Antibody Fv variants against the Ig-like V-type domain of human CEACAM5

A phenylalanine stood out from one strand of this site on the Ig-like V-type domain of human CEACAM5, on a face scattered with aliphatic side chains and bordered by largely polar loops. The binder was an antibody Fv. All complexes were computer models, and the binding outcomes were predicted from them rather than measured.

Target sequence: KLTIESTPFNVAEGKEVLLLVHNLPQHLFGYSWYKGERVDGNRQIIGYVIGTQQATPGPAYSGREIIYPNASLLIQNIIQNDTGFYTLHVIKSDLVNEEATGQFRVYPEL

Starting design: VH: EVQLVQSGAEVKKPGASVKVSCKASGYLSSMDMMHWVRQAPGQGLEWIGGIIIGDGETKYRQKFQGRVTMTADTSTSTVYMELSSLRSEDTAVYYCARFHLFPSSDVSPDEKFVWGQGTLVTVSS VL: DVQVTQSPSSLSASVGDRVTITCRSSQSLLQVSGVNALSWYLHKPGKAPQLLIYEASNRASGVPDRFSGSGSGTDFTLTISSLQPEDFATYYCMQHYRLPLTFGQGTKVEIK

A model of the two together, with the target as the first chain:
Amino acid sequence: KLTIESTPFNVAEGKEVLLLVHNLPQHLFGYSWYKGERVDGNRQIIGYVIGTQQATPGPAYSGREIIYPNASLLIQNIIQNDTGFYTLHVIKSDLVNEEATGQFRVYPEL
Amino acid sequence: EVQLVQSGAEVKKPGASVKVSCKASGYLSSMDMMHWVRQAPGQGLEWIGGIIIGDGETKYRQKFQGRVTMTADTSTSTVYMELSSLRSEDTAVYYCARFHLFPSSDVSPDEKFVWGQGTLVTVSS
Amino acid sequence: DVQVTQSPSSLSASVGDRVTITCRSSQSLLQVSGVNALSWYLHKPGKAPQLLIYEASNRASGVPDRFSGSGSGTDFTLTISSLQPEDFATYYCMQHYRLPLTFGQGTKVEIK
């Protein structure tokens, strides 16, 4: 089952977090990350097409995100507004969808 | 909104090939799939196959495998479907349709599928 | 392959009639998001298919309120509450849950 693990779950402001993807299915067209608990085009962060290996930023892209071939998402220079849920949407080559949601919390660096 | 404009009607003899074009207004997103669907006289709608714009990967319905070739020219926002070894039962109206795969801010859910006007291909001896 | 079957294959009706068309899928079309990958189209000869209902129950932009869709999973219904002259056409359901895309065989709505 597709799952997301945040590393770390509690991340200090200014640091980074990895949303690590587990059990990514084979034979993908691509995947896209969304801010929030559901897939919403107005909160798209970044889409990725496997065949071109090119990322396409969406309206929620901040320039601090790095996407890896295994779909994991690194977010650098974390700010308070980054706290919350992140949803990965995967489309397999037969069009069947899979989704998973991860989360993390940002705390101030003292 | 994307509009799709297809090439004009074709008349072909059995054994020939036909190549139908489908041009999108503006450009096709790498996150689009262009589908081809046909309707023979008195029949329902039948999916032929599709091409993923971003990498040009194709998926064909098994019955057309070996006779159909789909290509994309992203510089002109145009997709082509070529059907070879034509038979009389290939007489149909051929439609292209754009399917926007990933939810995005610039494509509403009711615009996920957009259809071309259709191209009549007649195969007769 | 996912098969979708429409009923009836044709019907005769008068302006003002209520029309109900059903679509049954050989497997569930309910995506993990909770959205059904099922659309309804109106098709007239010489024209492109016109989207009426997307995601089983949502009316497309510019489609009159007399058209409604319902159902989830394997059983879906298109309802025209009061048939108008422009509604005499062939109607198709289409699934896009999984390739190949498949269509119902169509329902021809004819004037009585």
């Amino acid at each position: 089952k597709l799952t997301i693990e945040s590393t770390p779950f509690n991340v200090a402001e200014g640091k980074e977090v990895l949303l690590l993807v587990h059990n990514l299915p084979q034979h993908l067209f691509g995947y896209s990350w969304y801010k929030g608990e559901r897939v919403d085009g107005n909160r798209q962060i970044i889409g990725y097409v496997i065949g071109t290996q090119q990322a396409t930023p969406g309206p929620a892209y901040s320039g601090r995100e790095i996407i890896y071939p295994n779909a994991s998402l690194l977010i650098q220079n974390i700010i308070q507004n980054d706290t919350g849920f992140y949803t990965l949407h995967v489309i397999k080559s037969d069009l069947v969808n899979e989704e998973a949601t991860g989360q993390f919390r940002v705390y101030p660096e003292l | 909104e994307v509009q799709l404009v297809q090439s004009g009607a074709e008349v072909k003899k059995p054994g020939a090939s036909v190549k139908v074009s489908c041009k999108a207004s503006g450009y096709l997103s790498s996150m689009d799939m262009m589908h081809w669907v046909r309707q023979a006289p008195g029949q329902g709608l039948e999916w032929i196959g599709g091409i993923i714009i971003g990498d040009g990967e194709t998926k064909y319905r098994q019955k057309f495998q070996g006779r159909v070739t789909m290509t994309a020219d992203t510089s002109t926002s145009t997709v082509y479907m070529e059907l070879s070894s034509l038979r009389s039962e290939d007489t149909a109206v051929y439609y292209c349709a754009r399917f926007h795969l990933f939810p995005s801010s610039d494509v509403s859910p009711d615009e996920k599928f957009v259809w071309g006007q259709g191209t009549l291909v007649t195969v007769s001896s | 392959d996912v098969q979708v079957t429409q009923s009836p294959s044709s019907l005769s009706a008068s302006v003002g009639d209520r029309v109900t068309i059903t679509c049954r899928s050989s497997q569930s079309l309910l995506q993990v998001s909770g959205v059904n990958a099922l659309s309804w189209y109106l098709h007239k000869p010489g024209k492109a298919p016109q989207l009426l209902i997307y995601e089983a129950s949502n009316r497309a932009s510019g489609v009159p309120d007399r058209f409604s869709g319902s159902g989830s999973g394997t059983d879906f219904t298109l309802t025209i509450s009061s048939l108008q002259p422009e509604d005499f056409a062939t109607y198709y359901c289409m699934q896009h849950y999984r390739l190949p895309l498949t269509f119902g065989q169509g329902t021809k709505v004819e004037i009585k």

Numbering runs sequentially along each chain and follows no antibody scheme. Binder residues carry H: or L: for the heavy or light chain, while target residues, such as that phenylalanine, F29, have no prefix. Each candidate was made from and compared with the working design, the best one up to that point.

With F to L at position H:99, predicted binding went up slightly. This CDR-H3 residue lay against L95 before and after, and H:M33 gained contact with F29. An aliphatic side chain was apparently enough to meet the target leucine. This candidate became the working design.

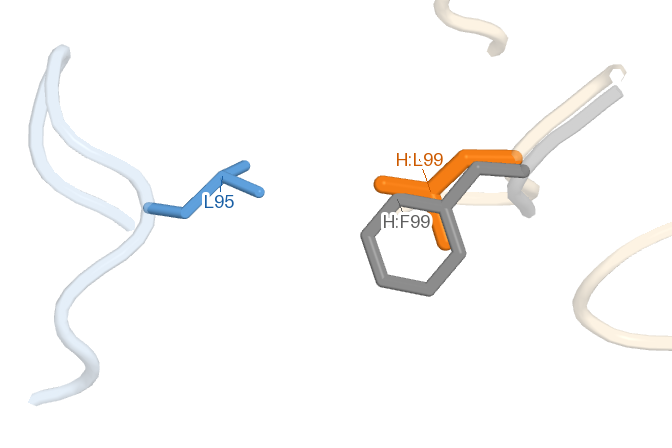
F to L at H:99 beside L95, with the old side chain in gray, the new one in orange and the target in blue. Throughout, dashed lines are the polar contacts of just the one model drawn; the text counts only contacts that most of the models share.

Modeled affinity following S to I at position H:30, M to F at H:31 and V to P at L:32 turned out about the same. In CDR-H1, the isoleucine settled onto V49 and Q54, and the phenylalanine reached beyond V49 to F29, G47 and T56. The CDR-L1 proline drew closer to N97 and E99. Losses elsewhere, including H:L99 against L95, may have offset these gains, and nothing was kept.

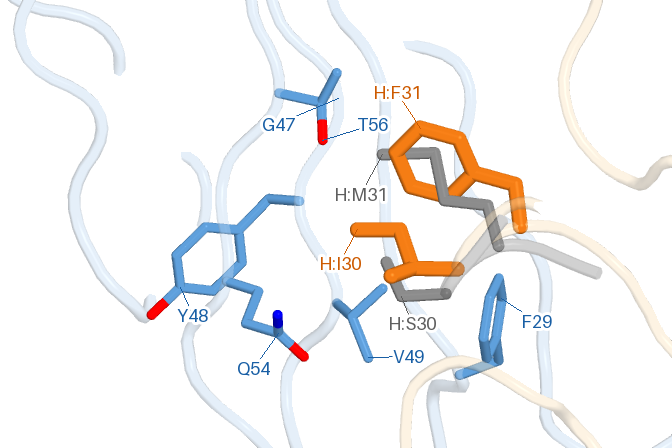
M to F at H:31 and S to I at H:30, near F29, V49, Q54 and T56.

Predicted binding after M to F at position H:31, Q to E at L:31 and Y to R at L:97 was essentially unchanged. The ring again added G47 and T56, and glutamate preserved the hydrogen bond to N97. In CDR-L3, the arginine only grazed V96, where tyrosine had rested, and L:R98 lost its salt bridge to D94. The working design stood.

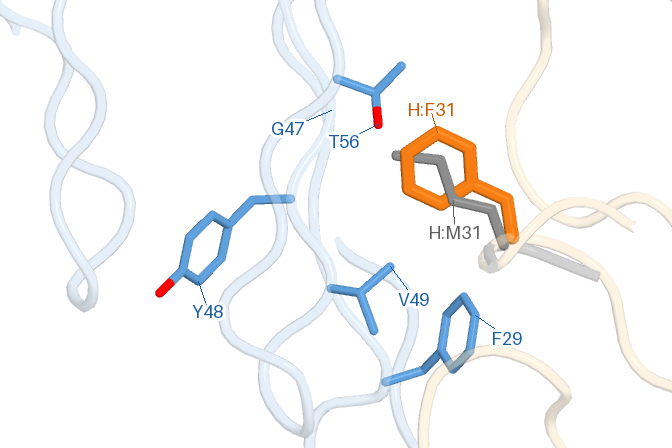
M to F at H:31 among F29, G47, Y48, V49 and T56.

With I to W at position H:52, D to Q at H:55 and F to T at H:102, computed binding fell sharply. H:F102 had covered G30, Y31, S32, H89 and I91, whereas threonine reached only I91, and the binder shifted on the target. The new CDR-H2 residues formed hydrogen bonds to the backbones of S93 and G51. Losing the ring was a plausible cause, though the mutations were not separated. All were dropped.

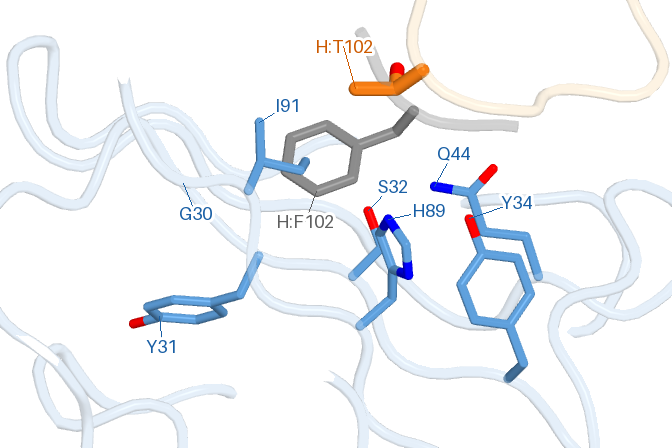
F to T at H:102, facing G30, Y31, S32, H89 and I91.

Expected affinity following Y to I at position L:97 turned out much the same. Isoleucine all but let go of V96, and L:Q31 lost its hydrogen bond to N97, while H:S30 gained one to Q54. The tyrosine stayed, although its ring seemed dispensable.

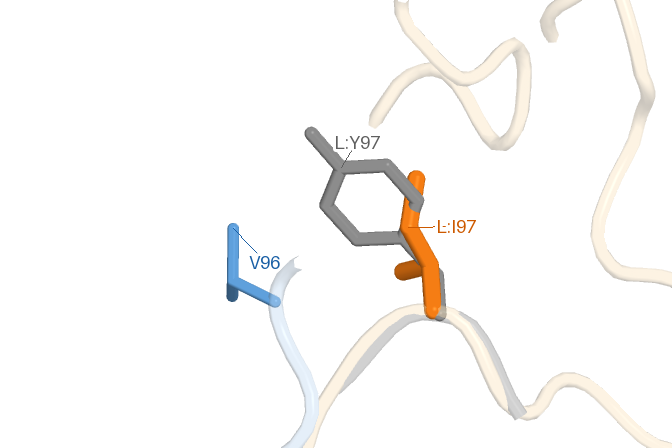
Y to I at L:97 beside V96.

Modeled binding after E to K at position H:57, F to L at H:102 and S to P at H:105 was greatly reduced. The candidate could not be placed reliably on the target, so its contacts were unknown, and it was discarded. Previously H:E57 had only brushed F29, H:F102 had covered the patch around I91, and the backbone of H:S105 had bonded to that of G41. Removing the ring or constraining CDR-H3 with proline, which has no backbone NH, could each have done harm.

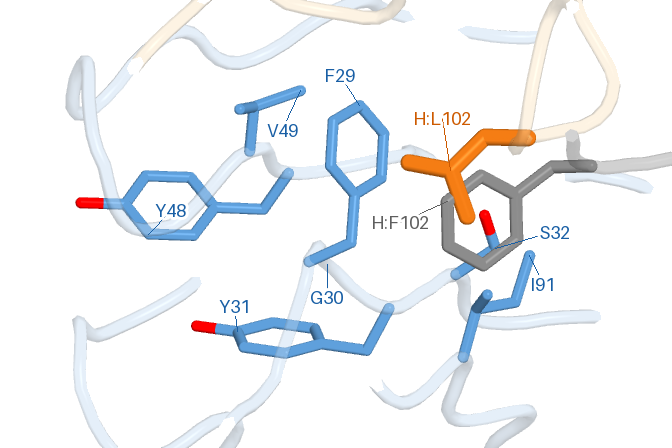
F to L at H:102, with F29, G30, Y31, S32 and I91.

With S to I at position H:30, I to F at H:52 and V to P at L:32, predicted binding went up. Where H:I52 had met only F29, phenylalanine also reached S93 and L95. H:I30 closed onto V49 and Q54, and L:P32 onto N97 and E99. Those two mutations had already appeared in a neutral combination, which hinted at a benefit from a ring spanning F29 and L95, without isolating it. All three entered the working design.

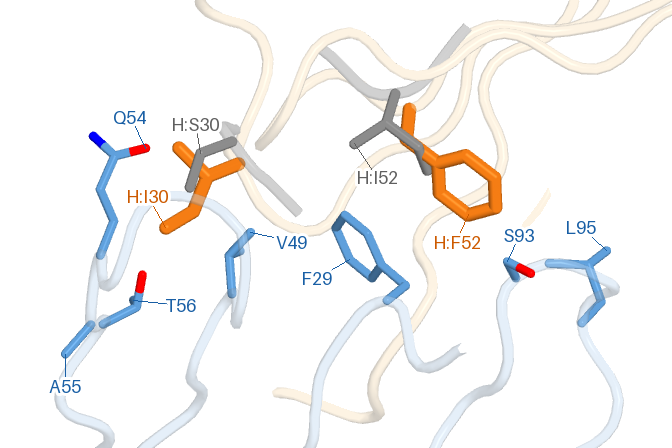
S to I at H:30 and I to F at H:52, with F29, V49, Q54, S93 and L95.

Computed affinity following M to F at position H:31, S to A at H:105 and D to E at H:106 came out about level. H:F31 added T56, but H:F52 traded S93 and L95 for V49. Alanine retained the G41 hydrogen bond, which used only backbone atoms, and neither acid at H:106 engaged the target consistently. The candidate was set aside.

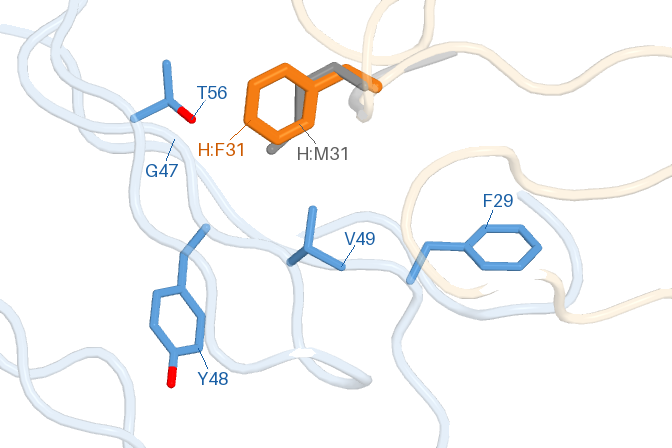
M to F at H:31, alongside G47, Y48, V49 and T56.

Predicted binding after F to E at position H:102, P to T at L:32 and S to H at L:33 was reduced. Glutamate exchanged the ring's broad packing for hydrogen bonds to S32 and Q44. Both new light-chain residues bonded to E99, while H:M31 left G47, Y48 and V49. The polar gains may not have repaid the lost packing and the cost of putting a charge on a partly hydrophobic patch. None of these mutations was retained.

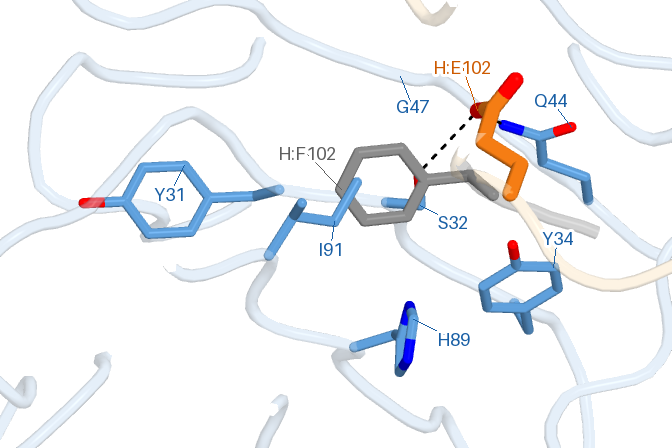
F to E at H:102, near S32, Q44, H89 and I91.

With S to A at position H:105, P to V at L:32 and Y to R at L:97, modeled binding stayed put. Alanine held both G41 and P59, valine gave up the proline's contacts with N97 and E99, and L:97 remained at the fringe. The L:R98 salt bridge to D94 disappeared as L:Q31 regained its bond to N97, possibly an even trade. The working design was left as it was.

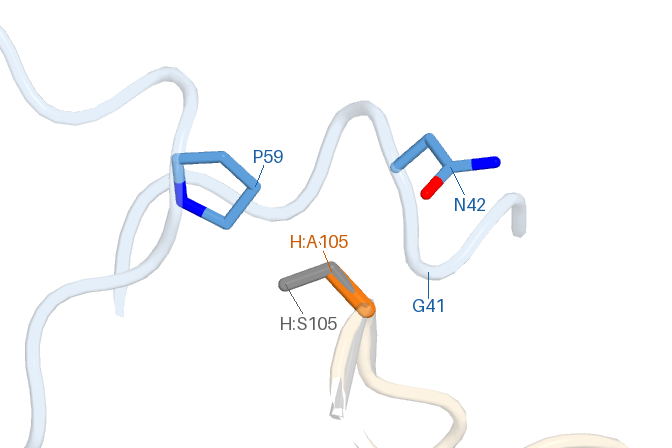
S to A at H:105 beside G41, N42 and P59.

Predicted affinity following D to F at position H:55 turned out far lower. The aspartate had rested against F29, and the mutant gave no trustworthy complex, so contacts could not explain the drop. This part of CDR-H2 may have needed a small or charged residue despite the aromatic neighbor on the target. Aspartate was kept.

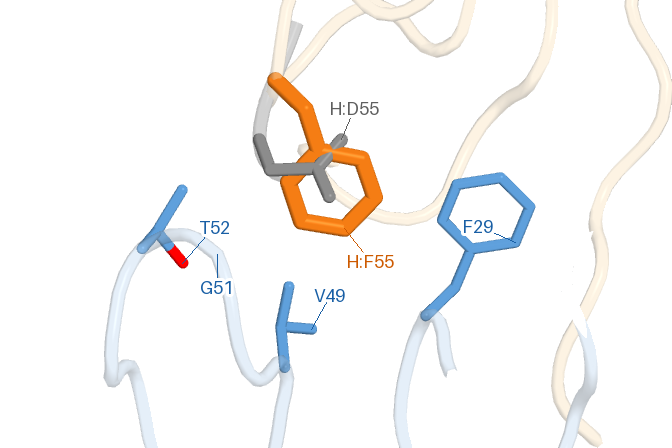
D to F at H:55, with F29, V49, G51 and T52.

Computed binding after M to F at position H:31, L to H at H:99 and S to A at H:105 was slightly improved. The ring added T56 to the methionine's G47, Y48 and V49, histidine eased away from L95, and alanine preserved the serine's contacts. L:Q31 also bonded to N97, and L:Y97 settled on V96. The H:31 and H:105 mutations had been neutral in other combinations, and the contacts did not show why this one differed. It became the working design.

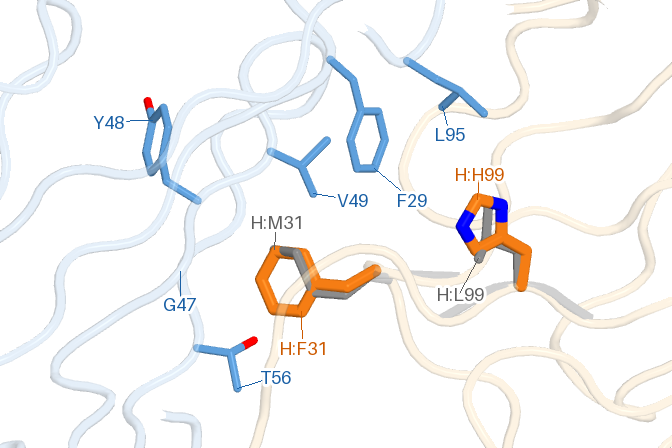
M to F at H:31 and L to H at H:99, with G47, Y48, V49, T56 and L95.

With I to H at position H:30, expected binding held steady. Histidine lost V49 but stayed against Q54 and formed a hydrogen bond with it. A polar contact apparently served as well as a hydrophobic one here, and isoleucine remained.

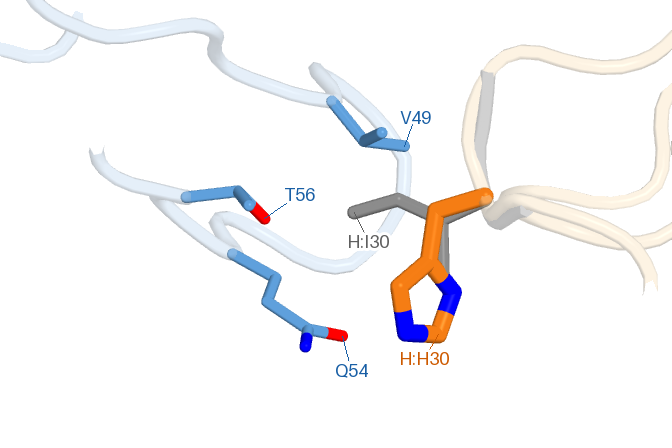
I to H at H:30, near V49, Q54 and T56.

Modeled affinity following I to S at position H:30, Q to E at L:31 and Y to R at L:97 turned out about the same. Serine surrendered most of the contact with V49 and Q54, and arginine loosened that with V96, while glutamate still bonded to N97 and now also leaned on it. The lost packing seemed to matter little. The candidate was not adopted.

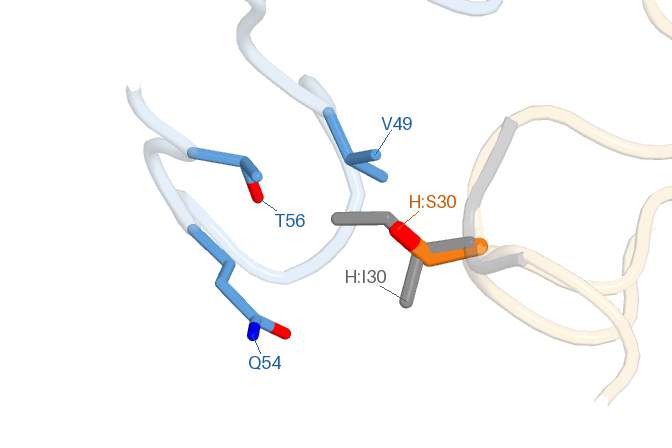
I to S at H:30, near V49, Q54 and T56.

Predicted binding after Y to R at position L:97 alone was effectively unchanged. Arginine merely skimmed L95, V96 and N97 in place of the tyrosine's firmer contact with V96, and H:P103 no longer lay against Y34. As with isoleucine, the position appeared tolerant, and tyrosine stayed.

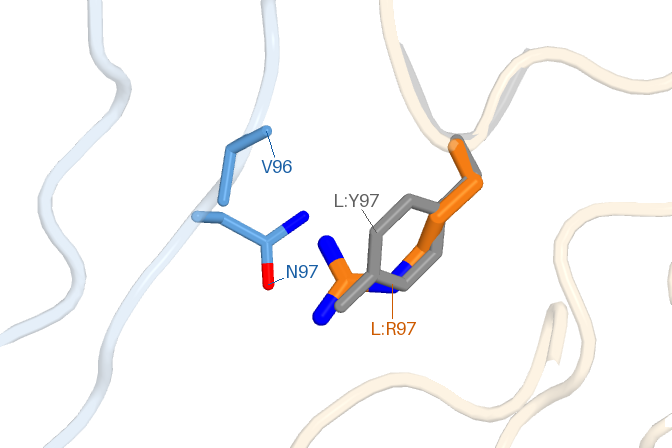
Y to R at L:97 beside V96 and N97.

With F to W at position H:31, F to E at H:52 and R to K at L:98, computed binding stayed put. Tryptophan covered G47, V49 and T56 but lost Y48, and lysine met V96 as arginine had. Glutamate kept F29 while losing S93 and L95, and H:D55 gained a hydrogen bond to the G51 backbone. The ring at H:52 thus looked replaceable, at least in this combination. The working design stood.

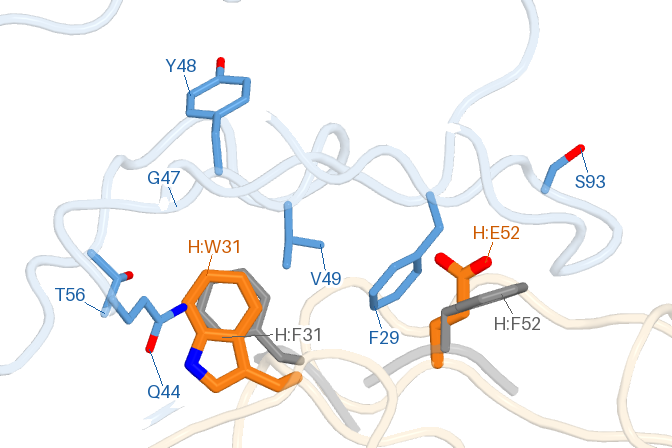
F to W at H:31 and F to E at H:52, with F29, G47, V49, T56 and S93.

Expected affinity following Q to Y at position L:31 came out no different. Tyrosine lay against N97 instead of hydrogen bonding to it, and L:P32 lost its own contact there. Either way of meeting the asparagine seemed adequate, and glutamine was retained.

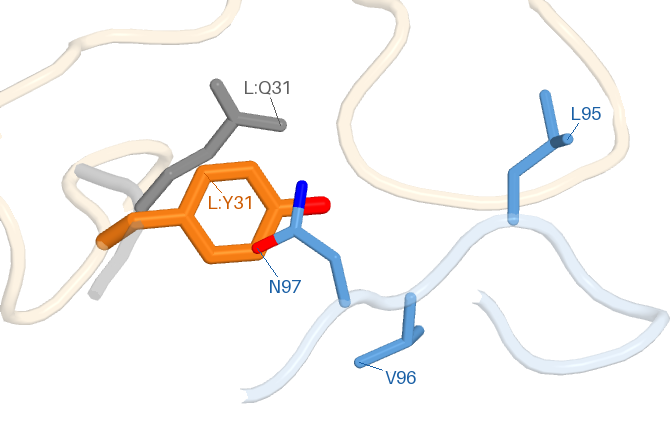
Q to Y at L:31, near L95, V96 and N97.

The best design overall differed from the start by H:I30, H:F31, H:F52, H:H99, H:A105 and L:P32. It was predicted to bind far better than the starting design, and its interface was modeled with confidence.

Best design: VH: EVQLVQSGAEVKKPGASVKVSCKASGYLSIFDMMHWVRQAPGQGLEWIGGIFIGDGETKYRQKFQGRVTMTADTSTSTVYMELSSLRSEDTAVYYCARHHLFPSADVSPDEKFVWGQGTLVTVSS VL: DVQVTQSPSSLSASVGDRVTITCRSSQSLLQPSGVNALSWYLHKPGKAPQLLIYEASNRASGVPDRFSGSGSGTDFTLTISSLQPEDFATYYCMQHYRLPLTFGQGTKVEIK

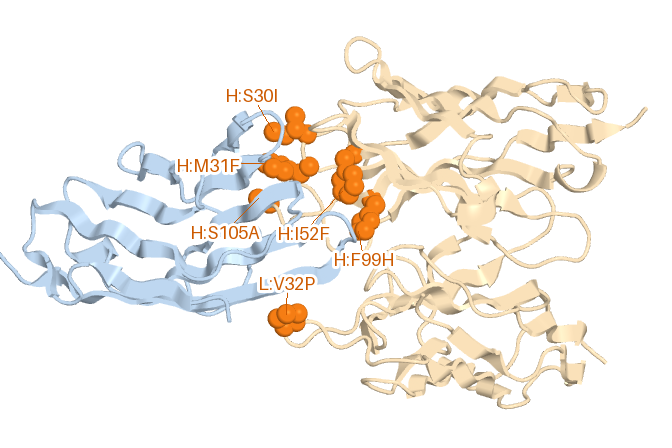
The whole final complex, with the target in pale blue, the binder in pale orange and the side chains that differ from the start as orange spheres.

The predictions favored a binder that covered the target's strands with heavy-chain aromatics and met its loops through backbone hydrogen bonds. Phenylalanine at H:102 spanned F29 through S32, H89 and I91, and every candidate replacing it fared worse, although each carried other mutations too. H:F52, H:D55 and H:L101 also surrounded F29, and a large hydrophobic residue at H:31 covered the patch around V49. The rings at H:31 and H:52 belonged to the best combination, but neither was shown to help alone. Beside L95, leucine was slightly preferred to phenylalanine at H:99, and histidine was accommodated.

Backbone hydrogen bonds joined H:P103 to Y34, H:A105 to G41 and L:L99 to D94, with either serine or alanine suiting H:105. Positions H:30, L:31 and L:97 accepted quite different side chains with little predicted effect. The models argued against a bulky aromatic at H:55 and, less directly, against a smaller or charged residue at H:102. Tryptophan at H:52, glutamine at H:55, lysine at H:57 and proline at H:105 remained uncertain, since each appeared only in a candidate that had also lost the H:102 ring.